Antibody variants against a Fictibacillus L,D-transpeptidase domain protein

The target is a Fictibacillus protein containing an L,D-transpeptidase catalytic domain, and the sequence used here may be just one domain of it.

Target sequence: MPAVIGKNGISPAKKEGDGKSPAGIYDIGRSFGTVKKPSGITLKYTKTDQYDYWVDDVTSKDYNKWIVYKGDPNKRWKSFERMQLEPLYHYGAVIEYNMDPIVKGDGSAIFFHVWRASDKPTAGCTATSKENVLQLLRWMDPSKKPVFIQGTEKQMKEMY

Starting antibody Fv: VH: EVQLVQSGAEVKKPGESLKISCKGSGYTSTAYAIGWVRQMPGKGLEWMGMILPVLSLTRYSPSFQGQVTISADKSITTAYLQWSSLKASDTAMYYCARMRWNRPFWRFYPWGQGTLVTVSS VL: DIVMTQTPLSSPVTLGQPASISCRSSQSLLIENIVNDLSWLQQRPGQPPRLLIYKASNRASGVPDRFSGSGAGTDFTLKISRVEAEDVGVYYCMQGLKYPFTFGGGTKVEIK

Here is the predicted structure of the unmutated complex.
């Protein structure tokens, strides 16, 4: 299954804005998409709307969190993603990088989602074709406790 | 709330076998290791090793390699520390701790309450 | 193995006064020139260890702000700005950079 990662490679010591994907073993969080939940997905699924944000403002107490907010986001955060408006978030899931605990500045908004193209890297997320994203989301059974494993063979041996 | 609950205190004689347990609750993640730490009476902490159940990967401190066996039962999130033949020098408090790599450091949280093992003739 | 050396071994302190504990590692704990994999643990009498500080300077959840960590590379310090009765216990530094993970010898903080 072909996939693309952050433009600056994979790192065990990722920071916000470094263009790298995180090395390690991570839980899979909620799935999401811009459409009604496709059949066969048993993960928690959020159909995004105009009030769904992911906060990547390193100065905020909400850093690296999915926030539902009906007010003006520009008055609350210096930086955030509008989950409904990002075309590549048509289908996706949260990779639970930097979420227990959240450390400000260590990187945010790491998702598994649809790629722009097979030769276009991400800013840190892992992406593949729309069909492969959907296939993986249907494969993931929360009762089986799926995990996301990412890294070179050398990195994994050195970290674990 | 996240907890590790260890099996109860043990009083044993040299040469006997023993298997103590550490059962986790309050979390569903499998992206962690369970580590074992020895504290001899009146002494400091010593890391013995760990198991990462999702990969069936076990690591031992060189001082404990071949001296103990660390294992796990994935279905009930229980880890075990086991001796085939106890020595009087194995008398100590044994803690388990959940070890999670939280980029870029190993976080030891939570800790079990400890299991006192006493080995005497 | 990375050797962790703590000083002092014992730190008797008057209530309300500061305490300072030093930890030195035999090798740099710095990862990618950014992060030190150094933790501080508290062990109150009769209790298991408790995480106080991670990454040299970050307080764990629920840890009062009178605890602070500093340092980098091989030299680290834990400070308690105003010692309270509940702070009595043994404090350990710990490195998570290389297997086997290792602890300092401990520093006993007690009220004099």

The site consists mostly of loops, including target Ser11 to Lys15 and the region around Asp100, along with strand residues such as Ile25 and a helical stretch just before Tyr160.

Antibody residues are marked HC (heavy chain) or LC (light chain) and numbered sequentially along each chain; unmarked residues belong to the target. Every structure and effect on binding described here is computed, not measured. Each variant is made from the baseline, the best design so far, and compared with it.

What happens with HC Thr30 to Ile plus HC Arg59 to Tyr? The threonine touches target Lys145 and hydrogen-bonds to its backbone. The arginine bonds to the backbones of Lys157 and Tyr160 and rests against the latter.

Prediction: Binding is expected to be weaker, and the baseline stays. The variant has no reliable pose, and this pairing cannot show which mutation is responsible.

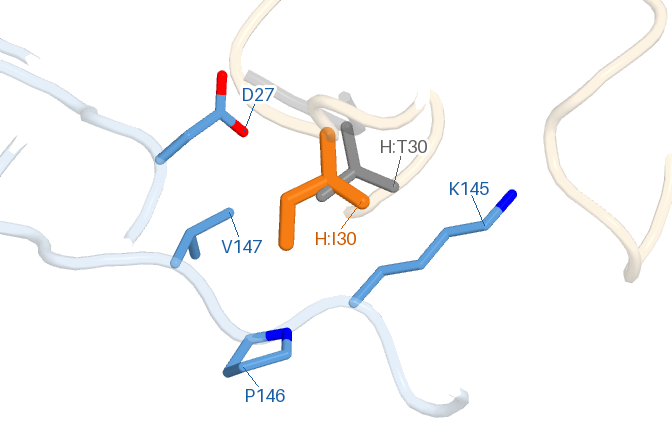
HC Thr30 to Ile, overlaid on the baseline pose, with the old side chain gray, the new one orange, and target Asp27, Lys145, Pro146 and Val147 blue. Dashes in these pictures mark polar contacts in a single prediction; the text follows the consensus of the predictions, so the two can differ.

What about HC Arg59 to Ala alone, shortening the side chain that reaches target Lys157 and Tyr160?

Prediction: This variant is inferior by the score. Its placement is uncertain, but alanine's side chain cannot donate hydrogen bonds, so the arginine's hold on this end of the target probably matters.

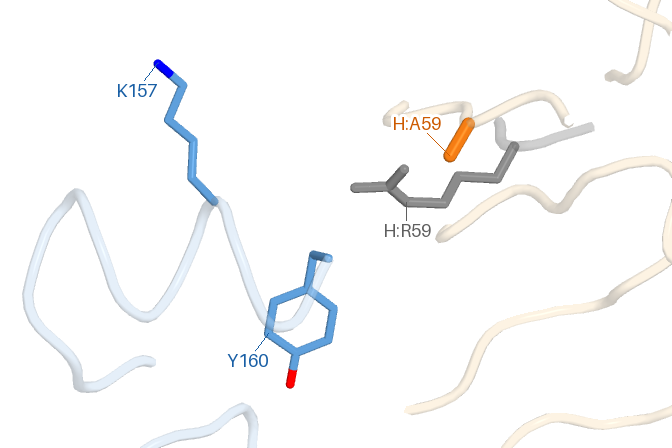
HC Arg59 to Ala beside target Lys157 and Tyr160.

How does HC Trp101 to Phe with HC Asn102 to Tyr fare? The tryptophan lies against target Met159 and Tyr160, while the asparagine bonds to the Asp100 backbone.

Prediction: Modelled binding is about the same, and neither mutation is kept. Phenylalanine retains the tryptophan's partners, and tyrosine meets Tyr97 and Asn98 while bonding to the Asn98 and Met99 backbones. Hydrogen bonds lost elsewhere, to Lys157 and Met159, may offset any gain.

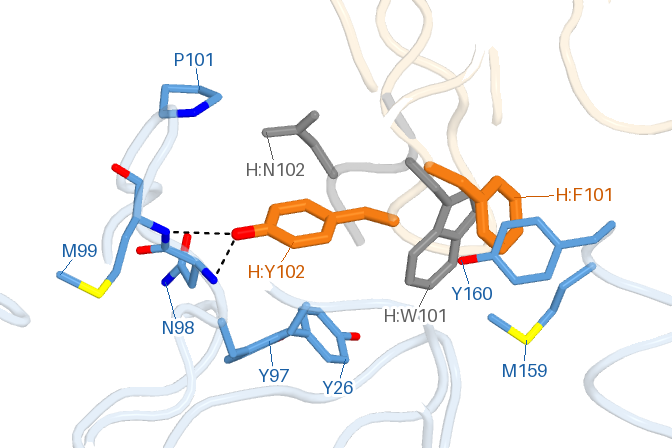
HC Trp101 to Phe and HC Asn102 to Tyr, with target Tyr97, Asn98, Met159 and Tyr160.

LC Glu32 hydrogen-bonds to target Ser11 and touches Ala13. What does LC Glu32 to Ala do?

Prediction: It is predicted to diminish binding and is set aside. No dependable pose emerges; the loss of either the carboxylate or the side chain's bulk could be the cause.

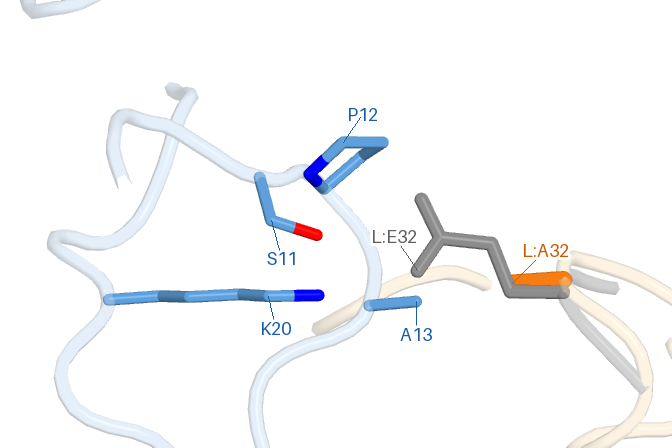
LC Glu32 to Ala near target Ser11, Pro12, Ala13 and Lys20.

And LC Glu32 to Ile, at the same contact with target Ser11 and Ala13?

Prediction: Predicted binding is again weaker than the baseline's, with the pose unresolved. Since both small and larger nonpolar residues fall short, this position seems to prefer polarity or negative charge.

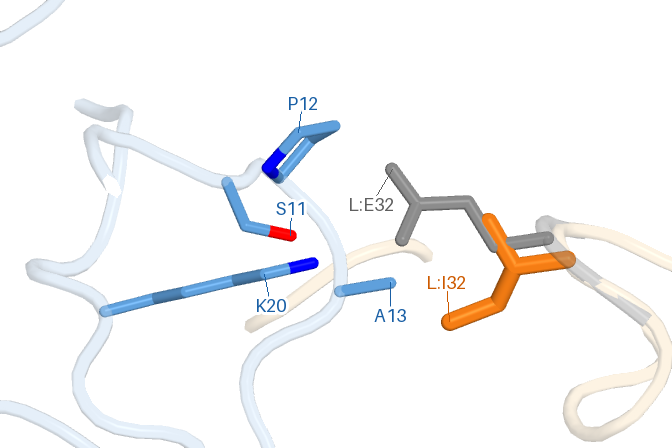
LC Glu32 to Ile near target Ser11, Pro12, Ala13 and Lys20.

What follows from HC Val54 to Tyr with LC Asn58 to Pro? The valine sits against target Val147, and the asparagine only grazes Val103.

Prediction: The variant is less likely to bind, by the model, and is dropped. There is no trustworthy structure to inspect. Tyrosine might crowd the contact, or proline might distort the light-chain loop.

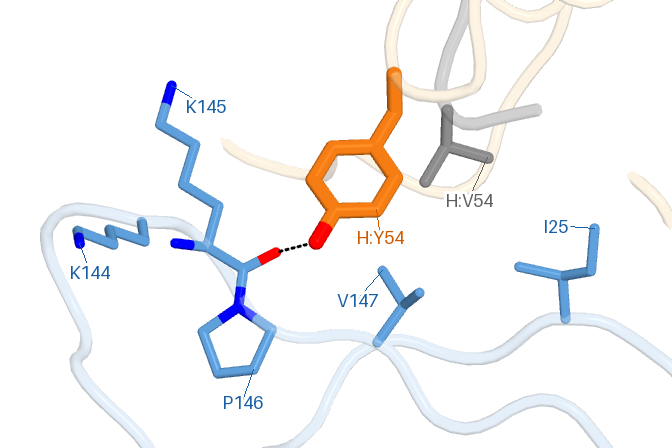
HC Val54 to Tyr with target Ile25 and Lys144 through Val147.

What is the effect of HC Asn102 to His, where the asparagine bonds to the target's Asp100 backbone?

Prediction: The score is essentially level, so the baseline stands. Histidine trades that bond for contact with Pro101 and Val103, suggesting a position that can engage this loop in several ways.

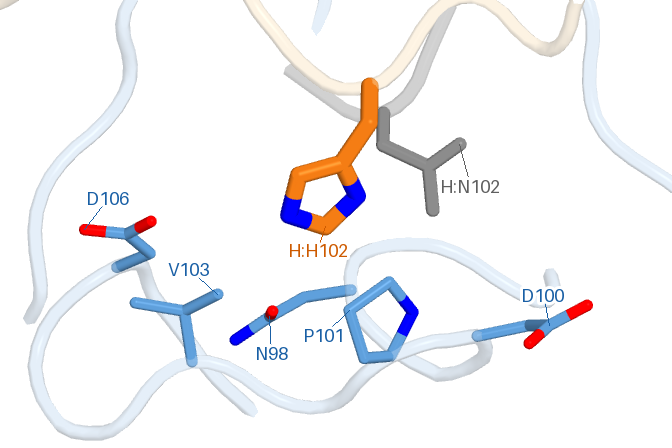
HC Asn102 to His beside target Asp100, Pro101 and Val103.

HC Thr30 both touches target Lys145 and bonds to its backbone. How does HC Thr30 to Leu compare?

Prediction: Expected binding hardly changes, and threonine stays. Leucine still leans on Lys145 without the hydrogen bond, which implies that the bond is dispensable.

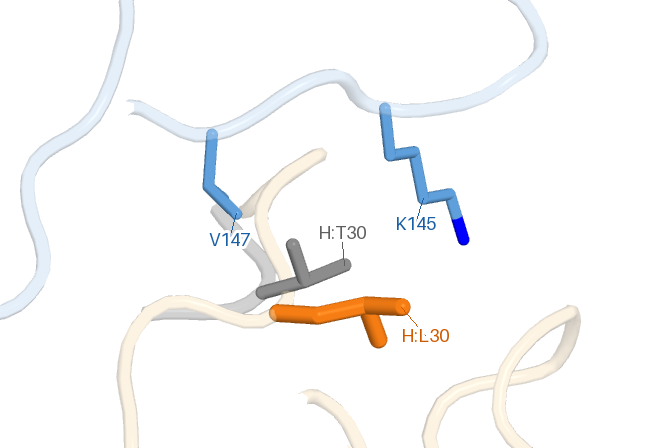
HC Thr30 to Leu with target Lys145 and Val147.

What comes of HC Ala31 to Arg, where the alanine nestles against target Ile25 and Tyr26?

Prediction: This is expected to be a weaker binder and is not kept. The model cannot place it with confidence. A long, charged side chain plausibly fits poorly where a methyl group meets the strand.

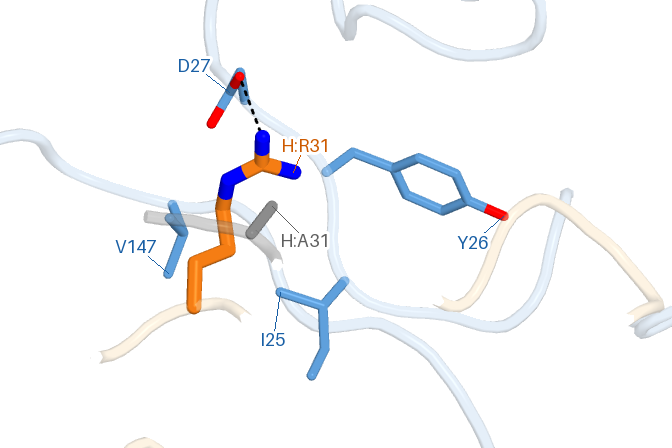
HC Ala31 to Arg near target Ile25, Tyr26 and Asp27.

How about HC Leu52 to Tyr with LC Tyr54 to Lys? The leucine contacts target Ile25 and Tyr160, and the framework tyrosine contacts Val103.

Prediction: By the score, the pair is inferior to the baseline. Its pose is uncertain; added bulk at one hydrophobic contact or added charge at the other could account for the result.

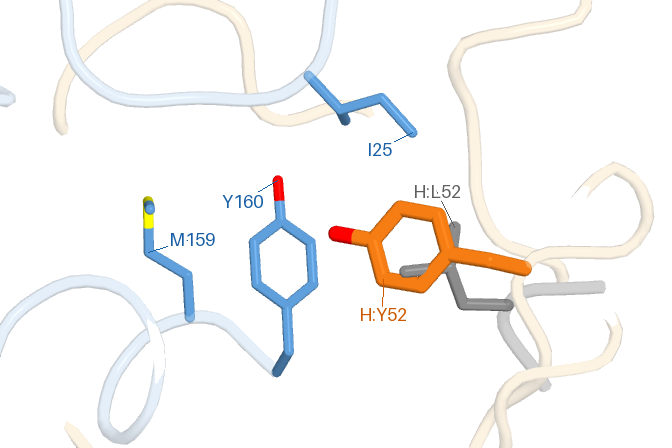
HC Leu52 to Tyr with target Ile25, Met159 and Tyr160.

In the third heavy-chain binding loop, HC Pro104 rests on target Ala13. What happens with HC Pro104 to Gly?

Prediction: The mutation is predicted to boost binding and joins the baseline. Glycine forms a backbone-to-backbone hydrogen bond with Pro12, probably helped by its flexibility and by the amide hydrogen that proline lacks. HC Trp101 also bonds to the Pro12 backbone, and LC Glu32 gains a salt bridge to Lys20, though HC Arg100 loses its bridge to Asp100.

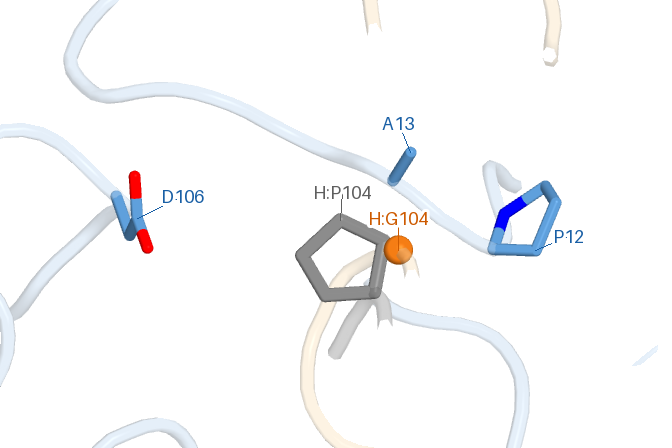
HC Pro104 to Gly beside target Pro12, Ala13 and Asp106.

What do HC Leu55 to Val and HC Leu57 to Ile do together? Both leucines touch target Tyr160, and the first also meets Ile25.

Prediction: The variant is about as likely to bind, by the model, and is not adopted. Both new side chains merely brush the target, while HC Thr30 and HC Ala31 gain hydrogen bonds to Asp27. The leucine contacts may be minor, or their loss may be compensated.

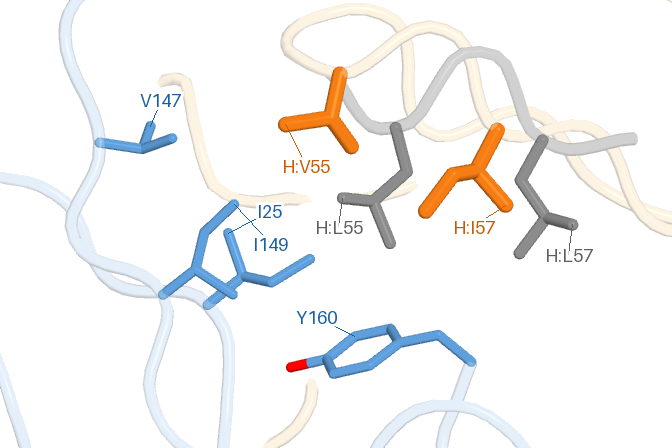
HC Leu55 to Val and HC Leu57 to Ile, with target Ile25, Val147, Ile149 and Tyr160.

What results from HC Ala31 to Tyr plus HC Trp106 to Glu? The alanine adjoins target Ile25 and Tyr26, and the tryptophan lies on Tyr160.

Prediction: Predicted binding is far weaker, and both mutations are discarded. No reliable pose is available. Crowding at the strand and replacement of an aromatic contact with a charge are both plausible causes.

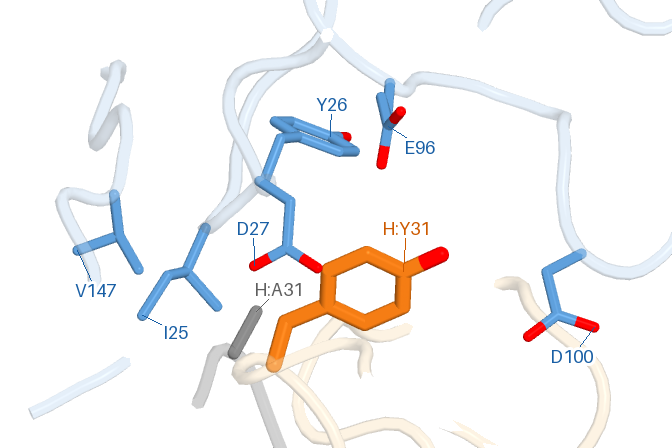
HC Ala31 to Tyr near target Ile25, Tyr26 and Asp27.

How does HC Ser29 to Lys with HC Thr30 to Ile fare? The serine hydrogen-bonds to target Asp27, and the threonine engages Lys145.

Prediction: This variant is superior by the score and becomes the baseline. Lysine lies along Asp27 and forms a salt bridge with Glu96. Isoleucine contacts Lys145 and Val147, and its backbone bonds to Asp27, as does that of HC Ala31. Charge pairing and hydrophobic contact may both contribute, but neither mutation is isolated. The result also suggests that HC Arg59 to Tyr was the liability in the first variant.

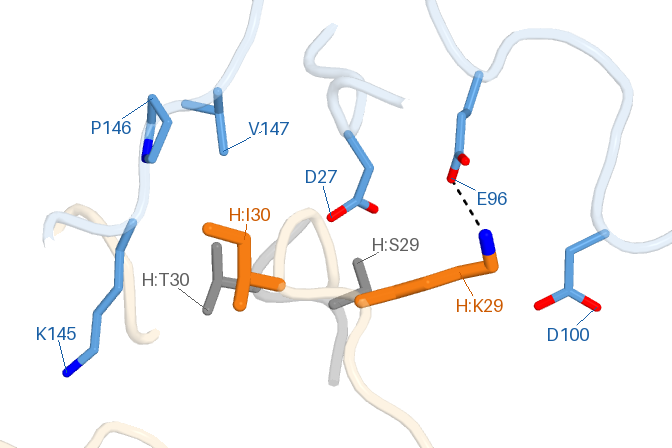
HC Ser29 to Lys and HC Thr30 to Ile, with target Asp27, Glu96, Lys145 and Val147.

What about LC Ile34 to Pro with LC Tyr54 to Ala? The isoleucine touches target Lys15, and the tyrosine now skims Pro101 and Val103.

Prediction: Computed binding is much the same, leaving the baseline in place. Neither new residue keeps a consistent contact with the target, so these side chains appear to contribute little here.

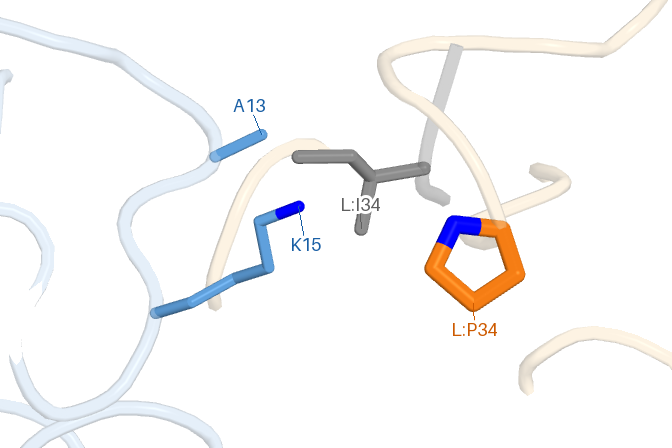
LC Ile34 to Pro beside target Ala13 and Lys15.

HC Gly104 shares a backbone hydrogen bond with target Pro12. What does HC Gly104 to Tyr do?

Prediction: The variant is expected to be a much weaker binder, so glycine stays. Its pose is unresolved, but a large ring would probably obstruct the close approach of the two backbones.

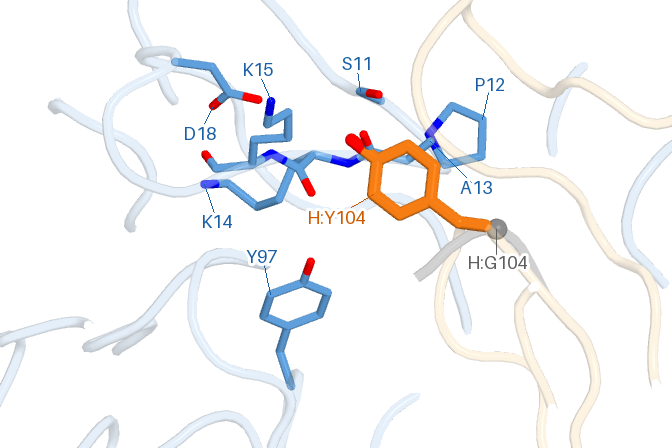
HC Gly104 to Tyr, overlaid on the baseline pose, with target Ser11 through Lys15, Asp18 and Tyr97.

What is the effect of HC Arg103 to Asn? The arginine bonds to the backbones of target Ala13 and Lys14, also touches Lys15 and Tyr97, and forms a salt bridge with Asp106.

Prediction: Predicted binding is far stronger, and the mutation is kept. Asparagine retains the Lys14 backbone bond and hydrogen-bonds to Tyr97 and Asp106. LC Ile31 gains contact with Pro12, and LC Glu32 and LC Ile34 with Ala13, although LC Glu32 gives up its links to Ser11 and Lys20. A compact, neutral amide may fit this lysine-bearing loop better and let the light chain settle against it.

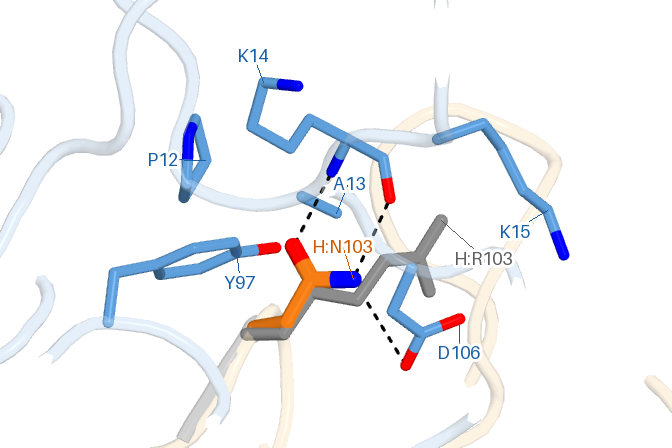
HC Arg103 to Asn among target Ala13, Lys14, Tyr97 and Asp106.

This last variant is the best overall and is far superior to the start by the score. Its confidently modelled interface carries HC Ser29 to Lys, HC Thr30 to Ile, HC Arg103 to Asn and HC Pro104 to Gly.

Final sequence: VH: EVQLVQSGAEVKKPGESLKISCKGSGYTKIAYAIGWVRQMPGKGLEWMGMILPVLSLTRYSPSFQGQVTISADKSITTAYLQWSSLKASDTAMYYCARMRWNNGFWRFYPWGQGTLVTVSS VL: DIVMTQTPLSSPVTLGQPASISCRSSQSLLIENIVNDLSWLQQRPGQPPRLLIYKASNRASGVPDRFSGSGAGTDFTLKISRVEAEDVGVYYCMQGLKYPFTFGGGTKVEIK

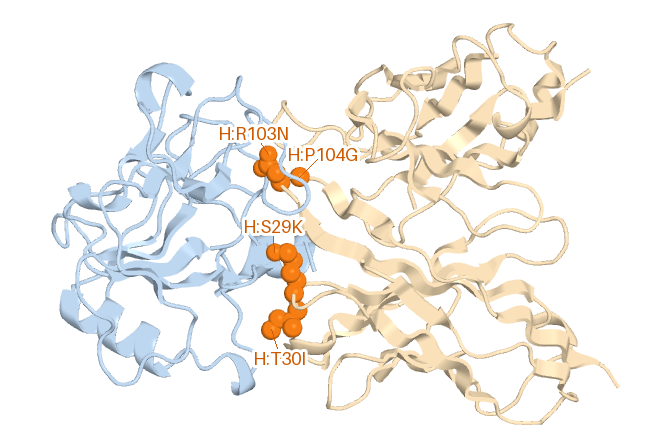
The final complex, with the target pale blue, the antibody pale orange, and side chains that differ from the start as orange spheres.

What does this target want from a binder? Most clearly, the predictions favor a close fit to target Pro12 through Lys14: a short polar amide at HC 103, which also reaches Tyr97 and Asp106, and glycine at HC 104. They favor lysine at HC 29, near Glu96, together with isoleucine at HC 30, against Lys145 and Val147. They also support keeping a small residue at HC 31, arginine at HC 59 for the backbone around Tyr160, and glutamate at LC 32, although its polar contacts do not persist in the final model.

HC 102, HC 55, HC 57 and LC 34 look tolerant of the mutations tried. The predictions argue against bulk at HC 31 or HC 104 and against nonpolar residues at LC 32. With less certainty, because the evidence comes from paired mutations, they favor keeping aliphatic side chains at HC 52 and HC 54 and an aromatic one at HC 106, against target Tyr160.